Student: The target is a STAS/SEC14 domain-containing protein from Cytophagales: MPHTLINSFGKPYLITEWDEANQWLYNRWMGLLSTENVIQGAVEGLNLMQQTGATAILNDNREVTGSWNQANEYLAQEWMPRAVALGLRRFAHVLAPGIFAQMSAEQLHVHVGSQFEMQLFNDLDTARQWLQAARLATSA

The starting antibody Fv has heavy (HC) and light (LC) chains, each numbered sequentially: VH: QVQLVQSGAEVKKPGASVKVSCKAFGYKFTAYFIHWVRQAPGQGLEWVGWIVPKNGNTRYAQKFQGRVTMTRDTSISTAYMELSRLRSDDTAVYYCARGSTELFSGFASWGQGTMVTVSS VL: DIQMTQSPSSVSASVGDRVTIACQASQYIYHFLNWYQQRPGKAPQLLIYKASTLASGVPSRFSGSGSGTDFTLTINSLQPEDFATYYCQQDFQRVPTFGGGTKLEIK

Computed backbone of the complex, before any changes:
Amino acid sequence: MPHTLINSFGKPYLITEWDEANQWLYNRWMGLLSTENVIQGAVEGLNLMQQTGATAILNDNREVTGSWNQANEYLAQEWMPRAVALGLRRFAHVLAPGIFAQMSAEQLHVHVGSQFEMQLFNDLDTARQWLQAARLATSA
Amino acid sequence: QVQLVQSGAEVKKPGASVKVSCKAFGYKFTAYFIHWVRQAPGQGLEWVGWIVPKNGNTRYAQKFQGRVTMTRDTSISTAYMELSRLRSDDTAVYYCARGSTELFSGFASWGQGTMVTVSS
Amino acid sequence: DIQMTQSPSSVSASVGDRVTIACQASQYIYHFLNWYQQRPGKAPQLLIYKASTLASGVPSRFSGSGSGTDFTLTINSLQPEDFATYYCQQDFQRVPTFGGGTKLEIK
């Protein structure tokens, strides 16, 4: 069942749900994201990981605008260790079209290092294929 | 319904180790973090660390790094905290606590506490 | 680590009084602040989480407010069972930390 987070203006900024068929969390982010939006969305993602046992995330930023780089310190210091503790192995990030959002994702990727496998993609289908291929190799 | 039952009081000499158990009832043991918190007599609460029962991953407060080991046995829904090289200032009640259904929403259920006394 | 400072360290009050307890974080923690009640000889019990949400079964005379660095716990119309020690706790960072506690005593 999808979870929708709404900003202070009454607009959705994250729809997150468990994709049971594919065994990953699907995060669809949208709009200009404040640091608080990113933190609350990251926390909701951790709650879903705890509930589902997910080890993979499909993170869709195609509808995101502007920079969210200011949230990267929290993501690196607080979110990543908890995600790893909960069993995260793979994170597929589908890039937003704007340069500042892309730079934010590149900075997140640098912080990941070797903690889990993160890949950046220009389109959703390629990201899905990467997660599907990795899942089959692991469970085979 | 949710219940955490801890092992009984322990008296130890300086330099020894203690292992406290925490058996969980009334919920899916692997679905929630288990935290350990201690309270010296007449003092406040001090977080020691957490364990994720699903995979055994742990995080410890820096003060306890190198002296504490948290483990679990999922077949009997039990978490353990072992503290080594005990000192007199380790005398405290040690609690296990379960996180809330939502992460970052406090410790919703607590064990009854285990008194550990370290004296010569 | 984030330091949590509670004030006052103790307060004397009568049944029916309104009491306010303050908690200050050493850095910005948004709404990630919890409150616990501990009666003598008992384990702590969660009262409030995320600054203002009452835990299950907590009477409506308890309320929490604040965000960022400054938070308050308010007890309206104290009851005899409310004489206990109260702790704030942040869980914004991986290492949760507690305030030093506020002992609420009967006058």
């Amino acid at each position: 069942m999808p979870h929708t987070l709404i900003n202070s203006f009454g607009k959705p900024y994250l729809i997150t749900e468990w994709d049971e068929a594919n065994q990953w969390l699907y995060n669809r982010w949208m709009g200009l994201l404040s640091t608080e939006n990113v933190i609350q969305g990251a926390v909701e993602g951790l709650n879903l990981m705890q509930q589902t046992g997910a080890t993979a995330i499909l993170n869709d930023n195609r509808e995101v605008t502007g920079s969210w780089n200011q949230a990267n310190e929290y993501l690196a210091q607080e979110w990543m260790p908890r995600a790893v503790a909960l069993g995260l192995r793979r994170f597929a990030h589908v890039l937003a079209p704007g340069i500042f959002a892309q730079m934010s994702a590149e900075q997140l990727h640098v912080h990941v290092g070797s903690q889990f496998e993160m890949q950046l993609f220009n389109d959703l289908d390629t990201a899905r294929q990467w997660l599907q291929a990795a899942r089959l190799a692991t469970s085979a | 319904q949710v219940q955490l039952v801890q092992s009984g009081a322990e008296v130890k000499k300086p330099g020894a180790s203690v292992k406290v158990s925490c058996k969980a009832f009334g919920y899916k043991f692997t679905a929630y973090f288990i935290h350990w918190v201690r309270q010296a007599p007449g003092q406040g609460l001090e977080w020691v660390g957490w364990i994720v029962p699903k995979n055994g991953n742990t995080r410890y407060a820096q003060k306890f790094q190198g002296r504490v080991t948290m483990t679990r046995d999922t077949s009997i829904s039990t978490a353990y905290m072992e503290l080594s090289r005990l000192r007199s200032d380790d005398t405290a009640v040690y609690y296990c606590a379960r996180g809330s259904t939502e992460l970052f929403s406090g410790f919703a259920s607590w064990g009854q506490g285990t008194m550990v006394t370290v004296s010569s | 680590d984030i330091q949590m400072t509670q004030s006052p360290s103790s307060v004397s009050a009568s049944v029916g009084d309104r009491v306010t307890i303050a908690c200050q974080a050493s850095q910005y923690i948004y709404h990630f602040l919890n409150w616990y009640q501990q009666r003598p000889g008992k384990a702590p019990q969660l009262l409030i989480y995320k600054a203002s949400t009452l835990a299950s079964g907590v009477p409506s005379r308890f309320s929490g407010s604040g965000s960022g660095t400054d938070f308050t716990l308010t007890i309206n119309s104290l009851q005899p069972e409310d004489f206990a020690t109260y702790y704030c706790q942040q869980d914004f960072q991986r290492v949760p930390t507690f305030g030093g506690g506020t002992k609420l005593e009967i006058k």

Tutor: Every structure and binding outcome here is a computed prediction, not a measurement.

Student: LC Tyr30 rests against target Glu36 and Ile39. Any binding penalty from LC Y30N?

Tutor: None predicted, and no bonus either. Asparagine hydrogen-bonds to target Glu36, which may offset the lost ring packing. The starting design remains our reference.

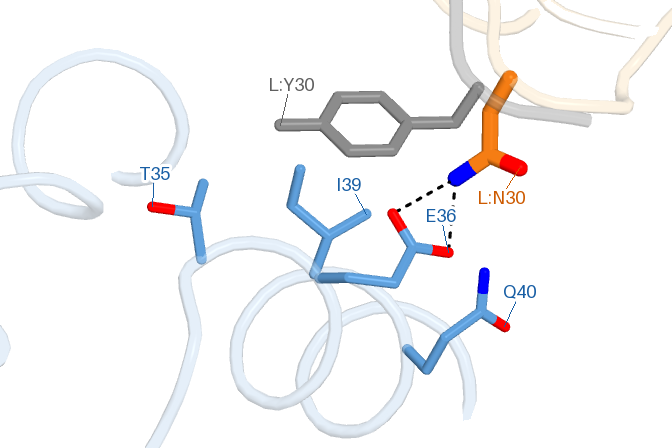
LC Y30N near target Glu36 and Ile39, with the old side chain gray, the new one orange and target residues blue. These views use one predicted model apiece and draw its polar contacts as dashes; the text counts only contacts that most of the models share.

Student: LC Arg94 lies along target Glu78, Pro81 and Arg82, and hydrogen-bonds to Gln77 and Glu78. Would LC R94T be a gain or a loss for binding?

Tutor: A large predicted gain, making this the reference. Threonine hydrogen-bonds to both the side chain and backbone of target Glu78, while the backbones of LC Asp91 and Phe92 gain bonds to target Arg82. The shorter residue probably lets the loop settle against this helix.

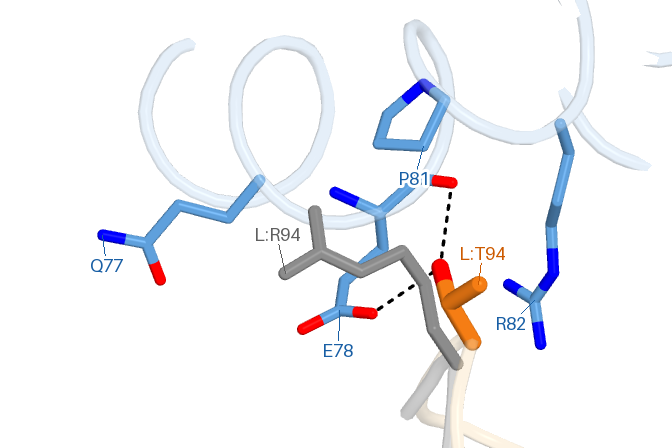
LC R94T beside target Gln77, Glu78, Pro81 and Arg82.

Student: HC Phe33 touches target Leu86, and LC Tyr30 meets target Glu36 and Ile39. Could HC F33V with LC Y30K give a tighter hold?

Tutor: No, a far looser predicted hold. No reliable bound arrangement emerges, so contacts can't explain it. Removing two aromatic rings may cost too much packing, but neither edit is isolated.

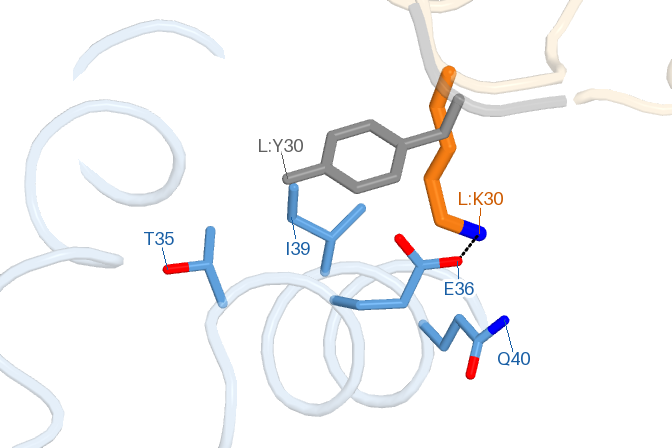
LC Y30K near target Glu36 and Ile39.

Student: HC Asn57 hydrogen-bonds to the backbones of target Val84 and Ala85. What's the verdict on HC N57G?

Tutor: Neutral, with predicted binding about the same, so the reference stays. Glycine makes no lasting contact, while HC Phe33 now reaches target Ala85. Those hydrogen bonds seem either modest in value or readily compensated.

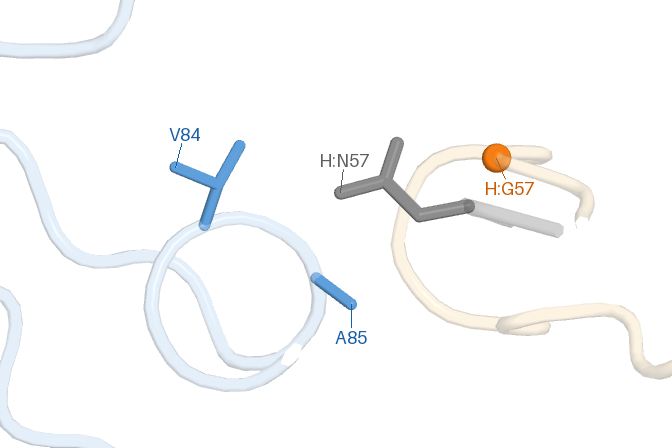
HC N57G beside target Val84 and Ala85.

Student: LC Asp91 bonds to target Arg82 through its own backbone. Does the LC D91L variant show enhanced affinity over the reference?

Tutor: Yes, predicted affinity is enhanced, and the edit carries forward. Leucine keeps that bond, and the HC Ser100 backbone gains one to target Gln50. Since the new side chain adds no target contact, the benefit is probably indirect, perhaps through better packing between the antibody's loops.

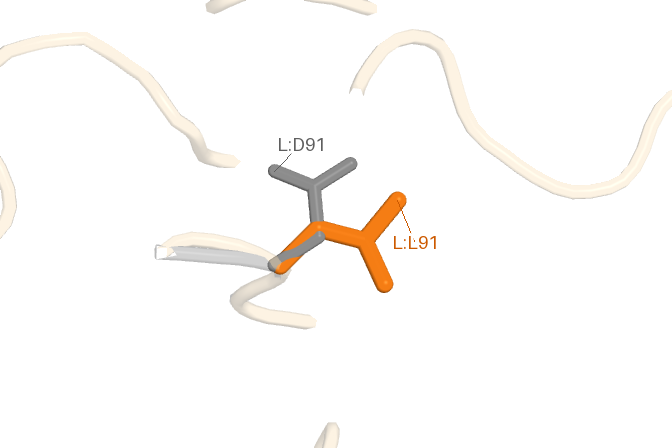
LC D91L, with no target residue close enough to be drawn.

Student: LC Gln93 leans on target Glu78, and its backbone bonds to target Arg82. Any binding penalty from LC Q93K?

Tutor: None is expected, nor any bonus, so glutamine stays. Lysine keeps both contacts and adds a salt bridge to target Glu78. The cost of taking water away from the charges may cancel their attraction.

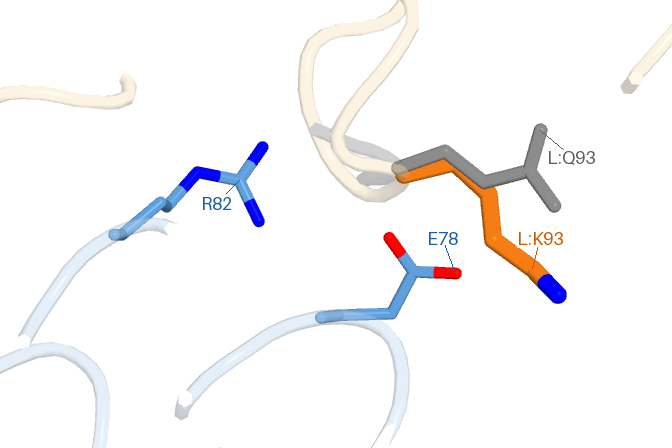
LC Q93K beside target Glu78 and Arg82.

Student: HC Phe33 contacts target Leu86. LC Phe92 sits against target Ile39 and Tyr74, with backbone bonds to Tyr74 and Arg82. Would HC F33H plus LC F92M be a gain or a loss?

Tutor: A large predicted loss, with no dependable pose to inspect. Histidine is more polar than phenylalanine and methionine more flexible, so either could disrupt nonpolar packing.

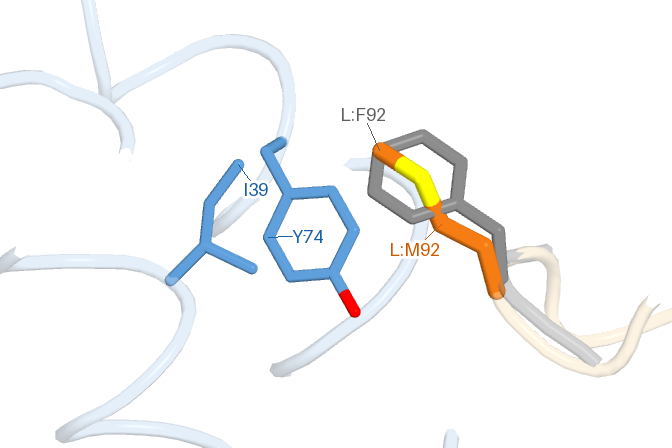
LC F92M near target Ile39 and Tyr74.

Student: Could LC F92I alone, replacing that ring against target Ile39 and Tyr74, tighten the hold?

Tutor: No, the modelled hold is looser. Isoleucine keeps the same partners, but HC contacts shift: HC Phe33 gains target Gln50, for instance, while HC Thr101 loses its bond there. A branched side chain may seat the antibody less well than a flat ring does.

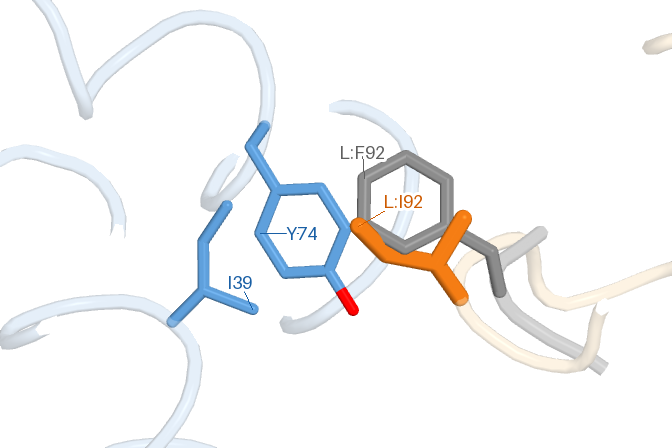
LC F92I beside target Ile39 and Tyr74.

Student: HC Tyr32 only grazes target Gln50. HC Thr101 bonds to that glutamine through its backbone and touches target Gln51. What's the verdict on HC Y32Q with HC T101D?

Tutor: Favourable: predicted binding improves, and both edits join the reference. HC Gln32 still just brushes target Gln50, and HC Asp101 keeps the backbone bond but leaves target Gln51. HC Phe33 gains target Ala85, while LC Phe92 loses its bond to target Arg82. These changes don't clearly explain the gain, and neither edit can take sole credit.

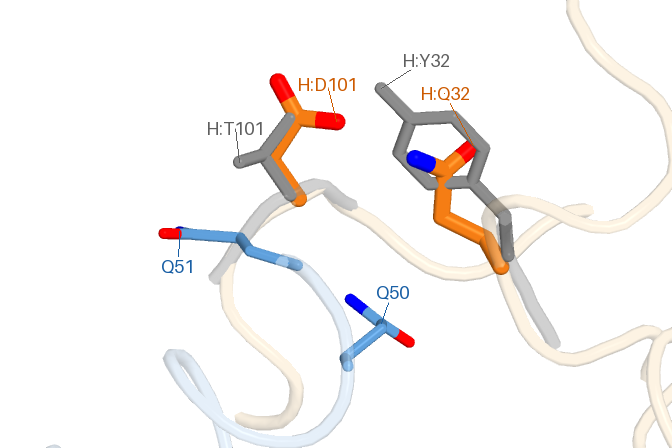
HC T101D and HC Y32Q near target Gln50 and Gln51.

Student: LC Phe92 still lies against target Ile39 and Tyr74. Does the LC F92L variant show enhanced affinity?

Tutor: No, computed affinity is diminished. Leucine keeps target Tyr74 and restores the backbone bond to Arg82, but loses Ile39. Since isoleucine also falls short, the ring's shape probably matters beyond simple hydrophobicity.

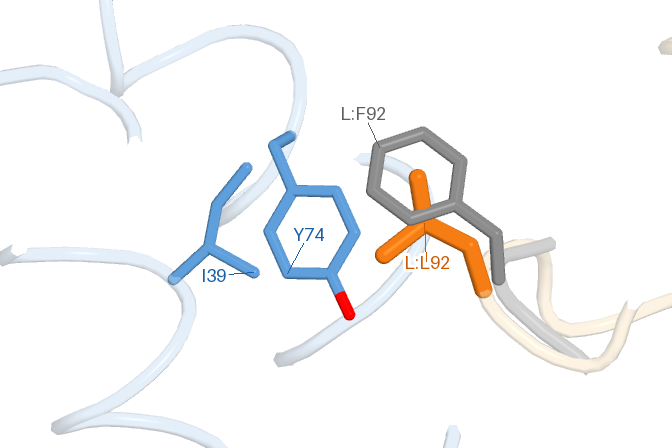
LC F92L near target Ile39 and Tyr74.

Student: LC Thr94 now hydrogen-bonds to target Gln77 and Glu78. Any binding penalty from LC T94F?

Tutor: No penalty is predicted, and no bonus, so threonine stays. Phenylalanine keeps the backbone bond to target Glu78 and spreads across Glu78, Pro81 and Arg82, apparently trading side-chain hydrogen bonds for packing. Bulk alone therefore can't explain arginine's poorer showing. Its flexibility, or its positive charge near target Arg82, may matter more.

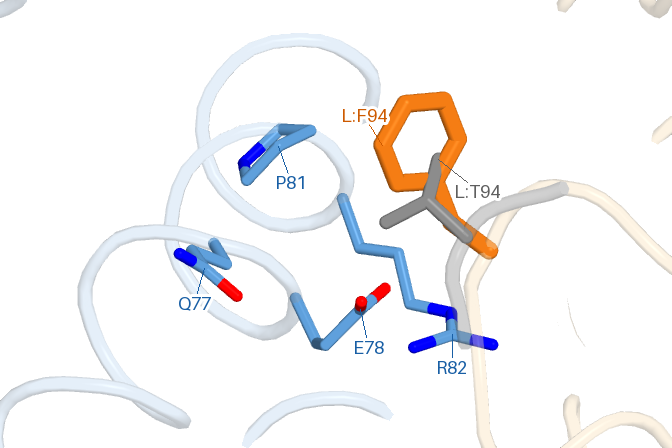
LC T94F beside target Gln77, Glu78, Pro81 and Arg82.

Student: LC Gln93 still contacts target Glu78 and Arg82. In the current reference, would LC Q93K be a gain or a loss?

Tutor: Neither one, by prediction, and it isn't kept. The salt bridge to target Glu78 forms again, while LC Thr94 loses its bond to that residue's backbone, possibly an even trade.

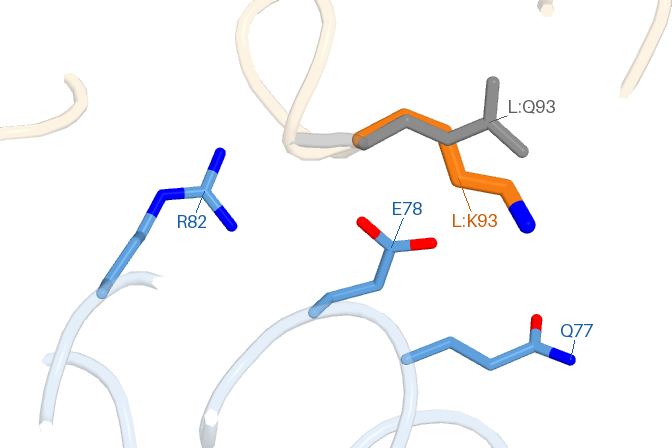
LC Q93K near target Gln77, Glu78 and Arg82.

Student: HC Leu103 nestles against target Leu46 and Gln50, with a backbone bond to Asn47. LC Phe92 meets target Ile39 and Tyr74. Could HC L103N with LC F92Y give a tighter hold?

Tutor: No, a much looser one is expected. Tyrosine keeps the ring's contacts, but HC Asn103 touches only target Asn47, and HC Ser100 loses its bond to target Gln50. Lost leucine packing is a plausible cause, though the added hydroxyl could also hurt.

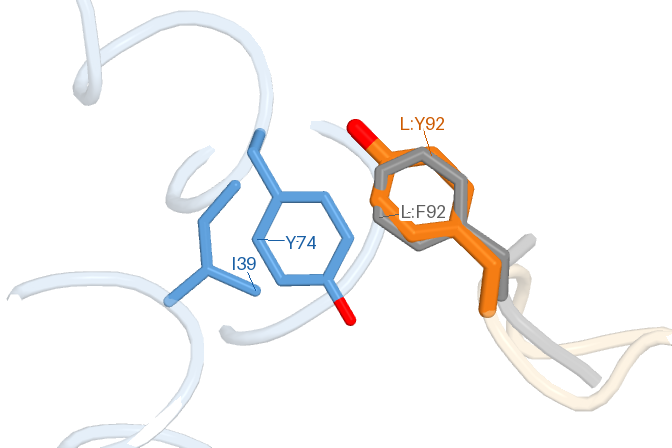
LC F92Y beside target Ile39 and Tyr74.

Student: HC Arg59 touches target Pro81, and LC Phe32 covers target Ile39 and Val43. What's the verdict on HC R59Q with LC F32N?

Tutor: Unfavourable, with far weaker predicted binding. Neither new residue keeps a steady target contact, and backbone bonds from HC Asp101 to target Gln50 and LC Phe92 to target Tyr74 disappear. Uncovering nonpolar surface probably hurts, but the edits' shares are unknown.

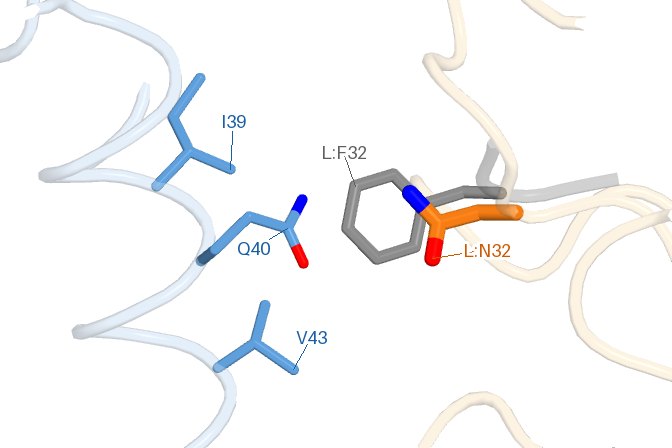
LC F32N near target Ile39, Gln40 and Val43.

Student: Which design comes out best overall?

Tutor: The one carrying LC R94T, LC D91L, HC Y32Q and HC T101D, predicted to bind far better than the start: VH: QVQLVQSGAEVKKPGASVKVSCKAFGYKFTAQFIHWVRQAPGQGLEWVGWIVPKNGNTRYAQKFQGRVTMTRDTSISTAYMELSRLRSDDTAVYYCARGSDELFSGFASWGQGTMVTVSS VL: DIQMTQSPSSVSASVGDRVTIACQASQYIYHFLNWYQQRPGKAPQLLIYKASTLASGVPSRFSGSGSGTDFTLTINSLQPEDFATYYCQQLFQTVPTFGGGTKLEIK

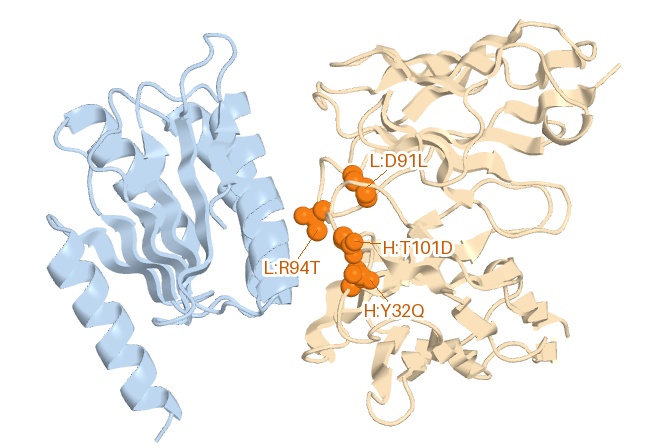
The final complex, with the target pale blue, the binder pale orange and side chains that differ from the start as orange spheres.

Student: What does this target want from a binder?

Tutor: The predictions favour nonpolar cover for its helices: LC Phe32 on target Ile39 and Val43, LC Phe92 on target Ile39 and Tyr74, HC Leu103 and Phe104 around target Leu46, and HC Phe33 on target Ala85 and Leu86. Only LC Phe92 is supported by single edits. HC Phe104 is never varied, and the others change only in pairs.

They also favour backbone hydrogen bonds to target Gln50, Glu78 and Arg82, with threonine or phenylalanine at LC 94, leucine at LC 91, and HC Gln32 together with Asp101. LC 30 tolerates asparagine and HC 57 glycine, while a salt bridge from LC 93 adds no evident benefit. They argue against arginine at LC 94, isoleucine or leucine at LC 92, and making the main nonpolar contacts smaller or more polar.